Nanobody variants against an Actinomycetota thioesterase domain-containing protein

The surface covered by this nanobody was a stretch of beta strands and the loops beside them, on a thioesterase domain-containing protein from Actinomycetota. Hydrophobic side chains lay there among threonines and charged residues. All structures and binding effects described here were predicted by computation, and none was measured.

The target sequence was: MDNTDLSSGLIGMLGIRVVSVDADSCVLSWTTGPEHFQPVGITHGGVFCAAVETAASIAAGAWFGDRGQVVGTSNHTEFLRPVREGTMTATAIPVHRGRSQQLWDVAITDEQGRLVSTGRVRLANLPG

The starting nanobody, 121 residues long, was: QVQLQESGGGLVQPGGSLRLSCAASGFTFDDYILYWVRQAPEKGLEWVSVIFKSTGSTYYADSVKGRFTVSRDNAKNTLYLQMNSLKPEDAAQYYCAKPDGPGMSISNLVRGQGTQVTVSS

Folding the sequences together gives this model.
Amino acid sequence: MDNTDLSSGLIGMLGIRVVSVDADSCVLSWTTGPEHFQPVGITHGGVFCAAVETAASIAAGAWFGDRGQVVGTSNHTEFLRPVREGTMTATAIPVHRGRSQQLWDVAITDEQGRLVSTGRVRLANLPG
Amino acid sequence: QVQLQESGGGLVQPGGSLRLSCAASGFTFDDYILYWVRQAPEKGLEWVSVIFKSTGSTYYADSVKGRFTVSRDNAKNTLYLQMNSLKPEDAAQYYCAKPDGPGMSISNLVRGQGTQVTVSS
């Protein structure tokens, strides 16, 4: 579970990698730059949404473990600081981990530790 | 330069209350997630509470949930910790802290000199 491969699909295209994961947290990192820009020349808000969703999903999956699968059901992401280039770190923090649903917050910080974006993701636990 | 000055510690009986304050300067207060951490004698630094923006999410270590309340006043560059129902195991040096590096790692925090909380009957 801990060795999640993000090399393909959207997250691979964005260059987002796993730094660490356990049942209580997930840390992702990527370097944002021109390939991540929206037309005005700052990092597209969708990149932060993708990082928030991914960090929360990996953490929620690690916590739920062999009990089944976990799928996201909502994502609310705030964009707090415009960013052009630099290394971003996303950290997932559990808010609620219940029988049928989980709620995770994700903080995205820059290299100086400034808060760039925050998100909250609700996920459904699918026993199997 | 970054300055964090904690105050409000002291001696209190079990079940008592204290309110800690942290005056901050030298950085853009609103830009950062802020922390309270503590260190008991011969123990490592322990995470106590985290607050995002002044109206945002707050998080607490399991050992203090329901007893401690973190808040911030961005207009005054001040972080607070209301500590109720204090227990002997809460005795520690308490530090206000800000990140000085990526992520939310306790190892990347800049902290003040701290304020001592002592709980004894």
């Amino acid at each position: 579970m801990d060795n999640t491969d993000l090399s393909s699909g959207l997250i691979g295209m964005l260059g987002i990698r796993v730094v660490s994961v356990d049942a209580d947290s997930c840390v992702l990192s990527w370097t944002t730059g021109p390939e991540h820009f929206q037309p005005v020349g700052i990092t597209h808000g969708g990149v932060f949404c993708a990082a928030v969703e991914t960090a929360a999903s990996i953490a929620a999956g690690a916590w739920f473990g062999d009990r089944g699968q976990v799928v996201g059901t909502s994502n609310h992401t705030e964009f707090l600081r415009p960013v052009r280039e630099g290394t971003m770190t996303a950290t997932a923090i559990p808010v609620h981990r219940g029988r049928s649903q989980q709620l995770w917050d994700v903080a995205i910080t820059d290299e100086q530790g400034r808060l760039v974006s925050t998100g909250r993701v609700r996920l459904a636990n699918l026993p199997g | 330069q970054v300055q964090l000055q904690e105050s409000g510690g002291g001696l209190v009986q079990p079940g008592g209350s204290l309110r800690l304050s942290c005056a901050a300067s030298g950085f853009t207060f609103d830009d950062y997630i802020l922390y309270w951490v503590r260190q008991a004698p011969e123990k490592g630094l322990e995470w106590v509470s985290v607050i995002f923006k002044s109206t945002g999410s707050t998080y607490y270590a399991d050992s203090v949930k329901g007893r401690f309340t973190v808040s911030r006043d961005n207009a005054k560059n001040t972080l607070y910790l209301q500590m109720n129902s204090l227990k002997p195991e809460d005795a520690a040096q308490y530090y206000c802290a800000k990140p000085d590096g990526p992520g939310m790692s306790i190892s990347n925090l800049v902290r003040g000199q701290g304020t001592q909380v002592t709980v004894s009957s």

Residues were numbered sequentially along each chain, with no antibody scheme. In the binder's first recognition loop, CDR1, Asp31, Tyr32 and Ile33 met the target's loop residues Arg81, Gly113, Arg114 and Leu115. From CDR2, Phe52, Ser57 and Tyr59 together covered the target's Ile93, Asp105, Ala107 and Thr118. From CDR3, Gly103 and Met104 reached the target's Thr109, Thr91 and Ile93. Each design was made from the best so far, the incumbent, and ranked against it.

The first design changed Ser54 to Val in CDR2, and its predicted affinity, set against the start, came out ahead. Neither serine nor valine kept a steady hold on the target, so the contacts did not explain the gain. Val54 was carried forward.

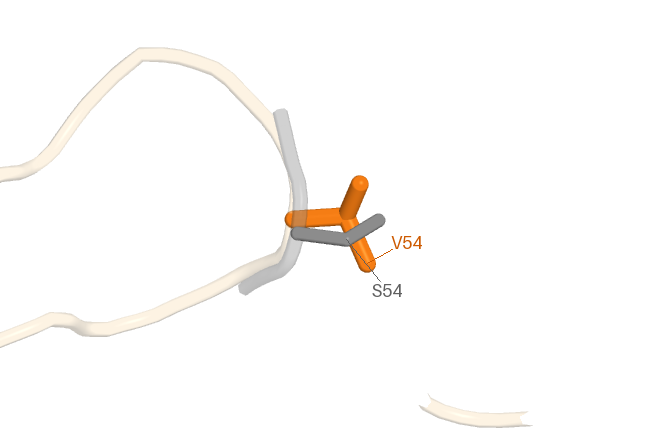
Ser54 to Val, with the old side chain gray and the new one orange; target residues, blue in the close-ups, were too distant to be drawn here. The close-ups each come from a single predicted structure, whose polar contacts are dashed; the discussion ignores those that don't recur across predictions.

With Pro99 to Thr and Pro102 to Tyr in CDR3, the binder was predicted to be far looser than the incumbent. The prolines had only grazed the target, Pro99 at Gln112 and Gly113, and Pro102 around Thr89 and Glu111. The variant could not be placed reliably on the target. Proline restricts the backbone, so one or both may have helped shape the loop.

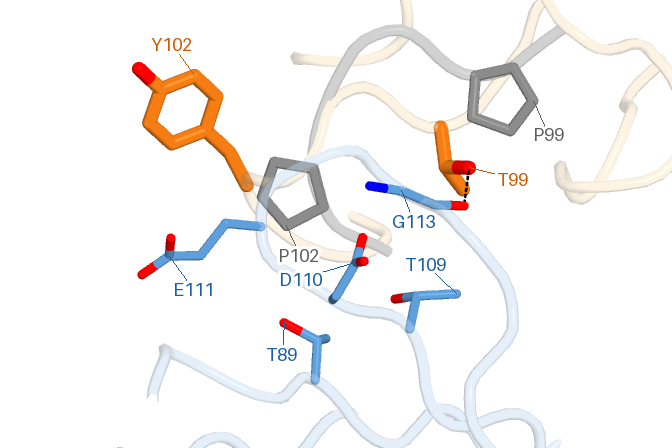
Pro99 to Thr and Pro102 to Tyr, with the target's Thr89, Thr109, Asp110, Glu111 and Gly113.

The Tyr32 to Asn variant, modelled with the target, seemed a much weaker binder. The CDR1 tyrosine had rested against the target's Gly113 and Arg114, and with asparagine no dependable binding arrangement emerged. A broad ring can lie over the exposed backbone of a glycine and along an arginine, a fit that a small amide probably could not supply.

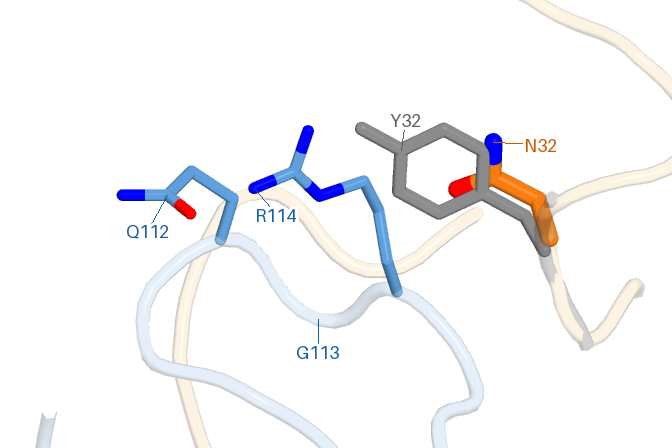
Tyr32 to Asn, laid onto the incumbent's pose beside the target's Gln112, Gly113 and Arg114.

Introduced together, Ile33 to Leu in CDR1 and Met104 to Phe in CDR3 severely compromised the computed affinity. Ile33 had leaned on the target's Leu115, and Met104 on its Thr91 and Ile93; where the replacements sat was uncertain. Both mutations kept a hydrophobic side chain, which suggested that shape also mattered at one position or both.

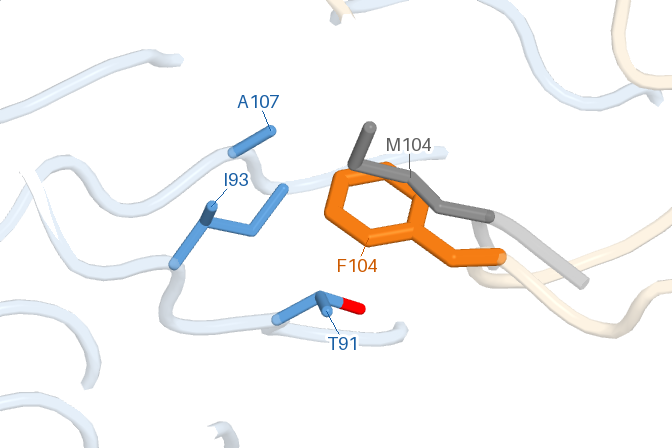
Met104 to Phe, with the target's Thr91, Ile93 and Ala107.

Next came Asp31 to Tyr in CDR1 and Gly56 to Asp in CDR2, and predicted affinity improved. Asp31 had formed a salt bridge with the target's Arg81. Tyrosine instead hydrogen-bonded to that arginine and packed against it, keeping the contact with the target's Arg114 and the backbone hydrogen bond to its Leu115. Asp56, like the glycine, made no lasting contact.

Elsewhere, the binder's Lys53 left the target's Leu80 and gained a salt bridge with its Glu78, while the binder's Pro99 settled against the target's Gly113. An aromatic ring beside arginines was a plausible source of the gain, but neither mutation was tried alone. Both entered the incumbent.

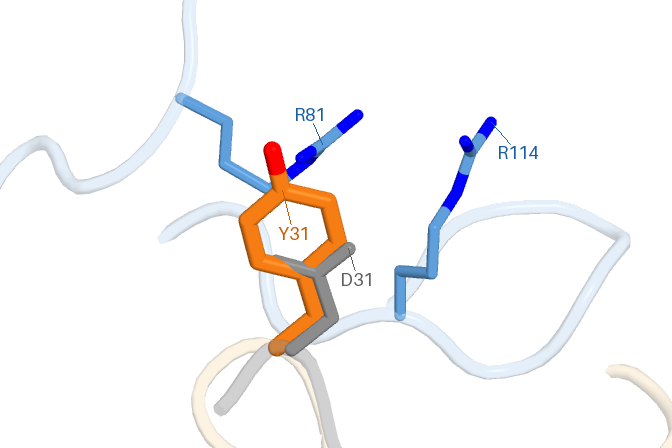
Asp31 to Tyr, with the target's Arg81 and Arg114.

The expected affinity of a design with Pro102 to Asp and Met104 to Ser came out far behind the new incumbent's, and its position on the target was unresolved. Pro102 had by then been lying against the target's Glu111, where an aspartate might meet charge repulsion. Serine was probably too short and polar to replace methionine over the target's Thr91 and Ile93. Either could have caused the loss.

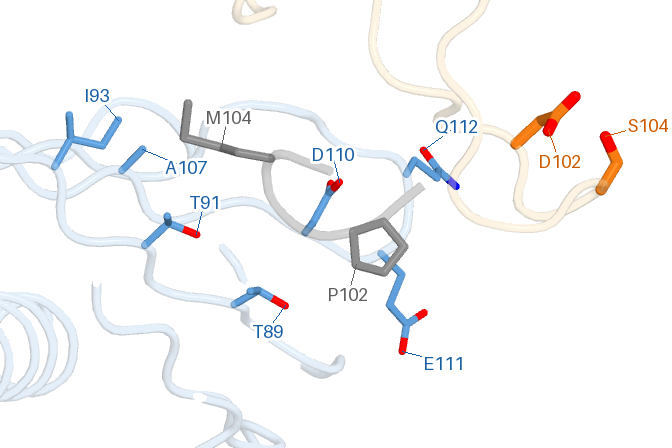
Pro102 to Asp and Met104 to Ser, laid onto the incumbent's pose near the target's Thr91, Ile93, Asp110 and Glu111.

Tyr32 to Gln, together with Gly101 to Asn in CDR3, was predicted to loosen binding greatly. No trustworthy complex was obtained. The design removed the ring that had covered the target's Gly113 and Arg114, and also altered a glycine whose backbone had hydrogen-bonded to the backbone of that same Gly113. The two effects could not be separated.

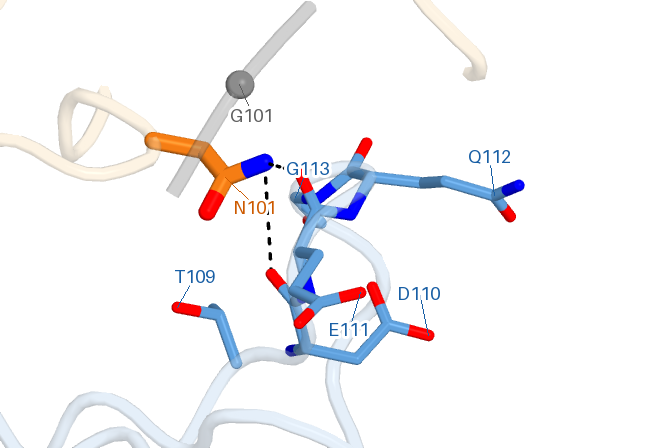
Gly101 to Asn, with the target's Thr109 through Gly113.

In the modelling, a variant carrying Tyr31 to Asn and Gly103 to Pro appeared to bind far more weakly, with no clear placement. Asparagine lacked the ring that had lain against the target's Arg81 and Arg114. Gly103 had made a backbone hydrogen bond to the target's Thr109, which proline, rigid and without an amide hydrogen, might have disrupted.

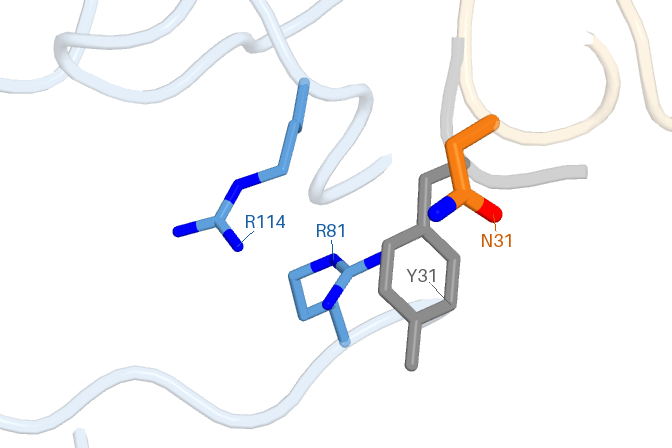
Tyr31 to Asn, with the target's Arg81 and Arg114.

Introduced on its own, Gly101 to Ile sharply reduced the expected affinity. The complex was too uncertain to show what became of the backbone bond to the target's Gly113. Glycine allows close approaches and backbone angles that a branched side chain resists, so CDR3 probably needed that small size or freedom here.

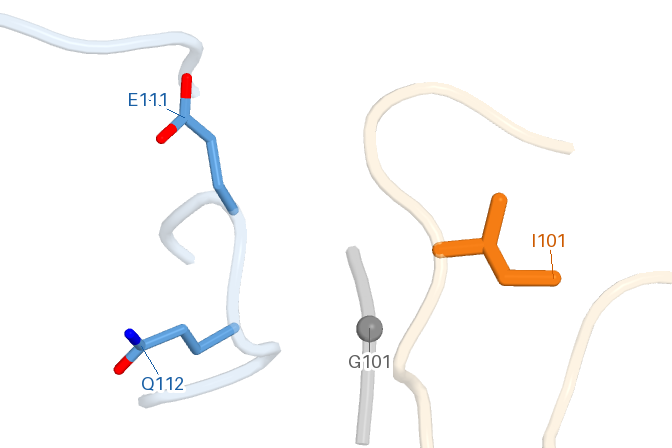
Gly101 to Ile, with the target's Glu111 and Gln112.

Then came Tyr32 to Arg, and computed affinity worsened greatly. Tyrosine's packing against the target's Gly113 and Arg114 gave way to no convincing arrangement. A positive charge near Arg114 may have been unwelcome, but neutral asparagine had also fared badly, so loss of the ring was the simpler shared explanation.

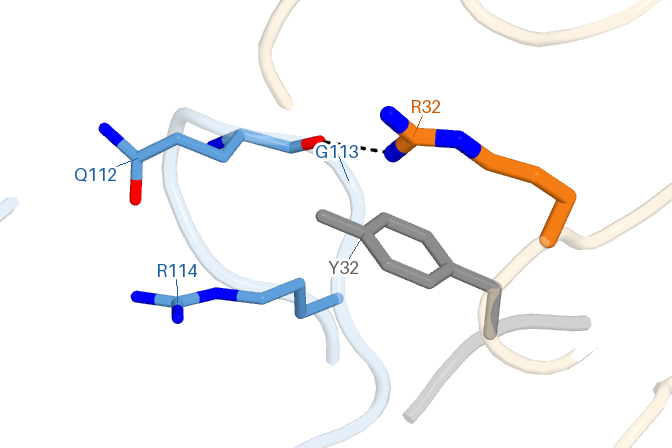
Tyr32 to Arg, with the target's Gln112, Gly113 and Arg114.

Set against the incumbent, the Gly103 to Leu variant fell far behind in predicted affinity, and its contacts could not be assigned with confidence. The glycine's hydrogen bond to the target's Thr109 had brought the CDR3 backbone close to a strand, probably leaving little room for a bulky side chain.

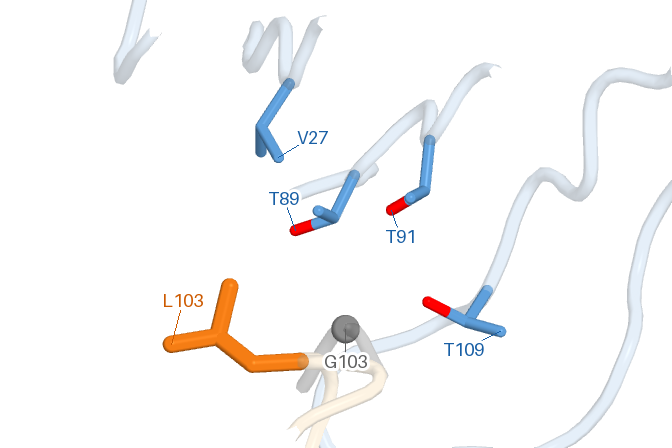
Gly103 to Leu, with the target's Val27, Thr89, Thr91 and Thr109.

A binder with Asp100 to Tyr and Met104 to Gln, both in CDR3, was expected to hold much more loosely, and had no well-defined position. Asp100 had only brushed the target's Gln112, whereas Met104 had covered its Thr91 and Ile93. Glutamine is about as long as methionine, but its polar tip may have suited that patch poorly. The tyrosine could also have contributed.

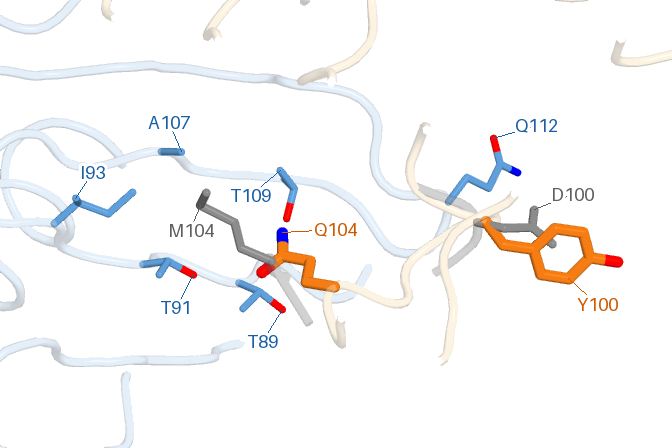
Asp100 to Tyr and Met104 to Gln, laid onto the incumbent's pose near the target's Thr91, Ile93 and Gln112.

Modelled with the target, the design combining Phe52 to Ser and Gly101 to Ala looked much weaker, its orientation left in doubt. In CDR2, Phe52 had sat on the target's Ile93 and Ala107, a hydrophobic surface that serine could hardly cover. Alanine added only a methyl group, though even that might have disturbed the backbone bond to the target's Gly113.

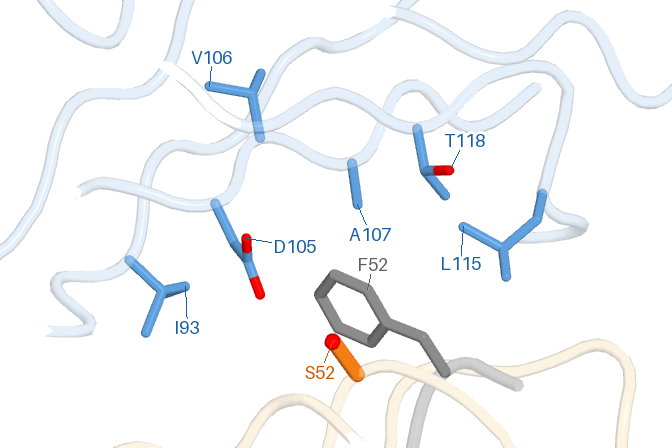
Phe52 to Ser, with the target's Ile93, Asp105, Ala107, Leu115 and Thr118.

Placed in the binder, Tyr32 to Pro cut the predicted affinity steeply and yielded no reliable complex. As with the earlier replacements, the aromatic surface facing the target's Gly113 and Arg114 was gone, and proline may also have distorted the CDR1 backbone.

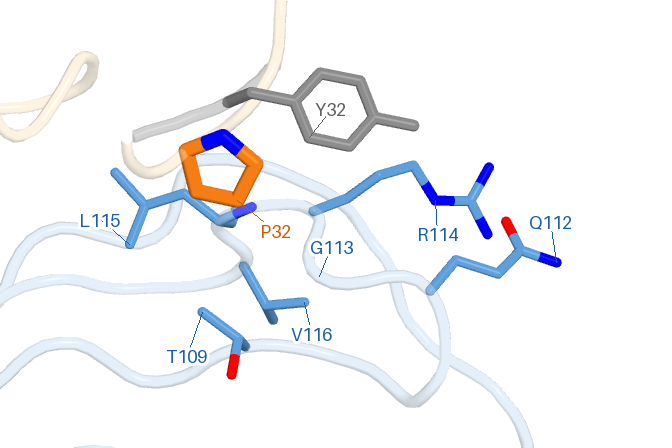
Tyr32 to Pro, laid onto the incumbent's pose beside the target's Thr109 and Gln112 through Val116.

The next mutations were Lys53 to Pro in CDR2 and Pro99 to Asn in CDR3, and computed affinity rose. Lys53 had formed a salt bridge with the target's Glu78 and touched its Thr118; proline rested on its Leu115 instead. The binder's Phe52 gained packing against the target's Leu115 and Thr118, and the binder's Val54 now reached the target's Leu80.

Asn99 only skimmed the target's Thr109, Gln112 and Gly113, where proline had packed against Gly113, and the binder's Gly101 lost its backbone hydrogen bond. Broader hydrophobic contact by CDR2 may have outweighed these losses, although the gain belonged to the pair. Both mutations were carried forward.

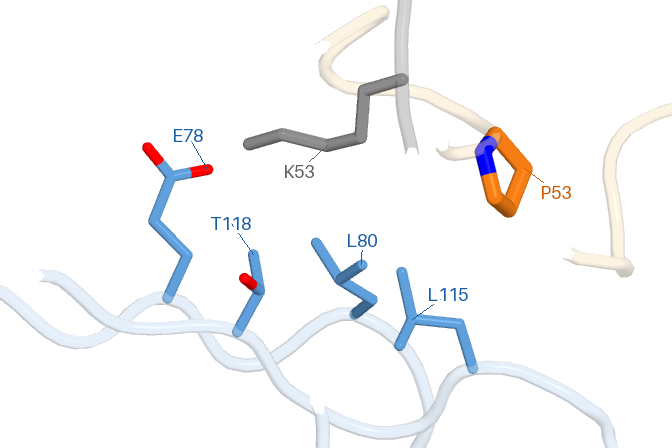
Lys53 to Pro, with the target's Glu78, Leu80, Leu115 and Thr118.

With Tyr32 to Leu in CDR1 and Thr55 to Val in CDR2, predicted affinity came out far behind that incumbent's. Leucine kept contact with the target's Arg114 but lost its Gly113. Thr55 had lightly touched the target's Glu78 and Thr118, while valine packed against its Leu80 and Thr118, and the binder's Val54 lost its own contact with Leu80. The result fitted a need for the ring at position 32, without clearing Val55.

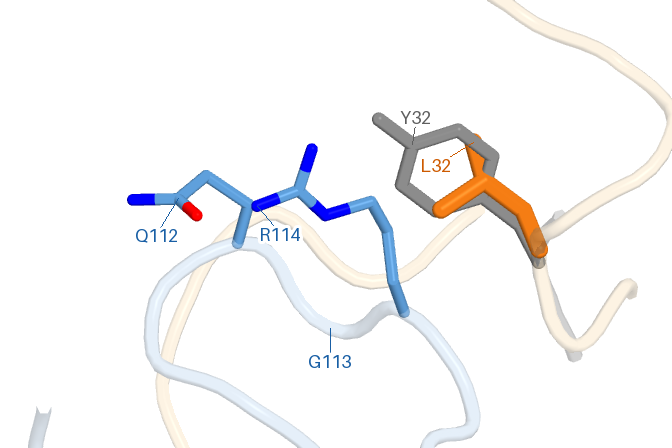
Tyr32 to Leu, with the target's Gln112, Gly113 and Arg114.

The best design overall therefore carried Asp31 to Tyr, Lys53 to Pro, Ser54 to Val, Gly56 to Asp and Pro99 to Asn. It ranked far above the start in predicted binding, and its interface was modelled with confidence.

Its sequence was: QVQLQESGGGLVQPGGSLRLSCAASGFTFDYYILYWVRQAPEKGLEWVSVIFPVTDSTYYADSVKGRFTVSRDNAKNTLYLQMNSLKPEDAAQYYCAKNDGPGMSISNLVRGQGTQVTVSS

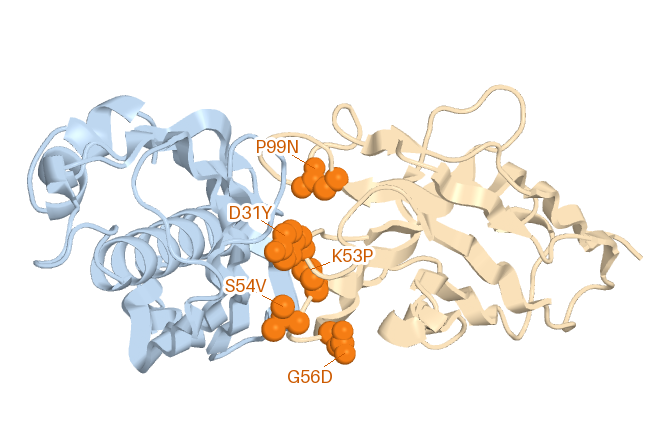
The whole final complex, with the target pale blue, the binder pale orange and the side chains that differed from the start as orange spheres.

Against the target's loops, the predictions favored aromatic side chains in CDR1. The binder's Tyr31 lay against the target's Arg81 and Arg114 while its backbone bonded to Leu115, and the binder's Tyr32 covered the target's Gly113 and Arg114. Across the strands and neighboring leucines, they favored hydrophobic side chains: Ile33 and Pro53 on the target's Leu115, Val54 on its Leu80, Phe52 over its Ile93, Ala107, Leu115 and Thr118, and Met104 on its Thr91 and Ile93. The binder's Tyr59, never varied, added packing and a hydrogen bond to the target's Asp105. In CDR3 they favored glycine at positions 101 and 103, the latter bonding to the target's Thr109.

The clearest things to avoid, on the evidence of single mutations, were taking the ring from the binder's Tyr32 and adding bulk at its Gly101 or Gly103. Replacing its Ile33, Phe52, Pro102 or Met104 also accompanied large predicted losses, though only in paired mutations. Salt bridges to the target's Arg81 and Glu78 appeared dispensable, since the predictions favored designs that gave them up and gained aromatic or hydrophobic packing.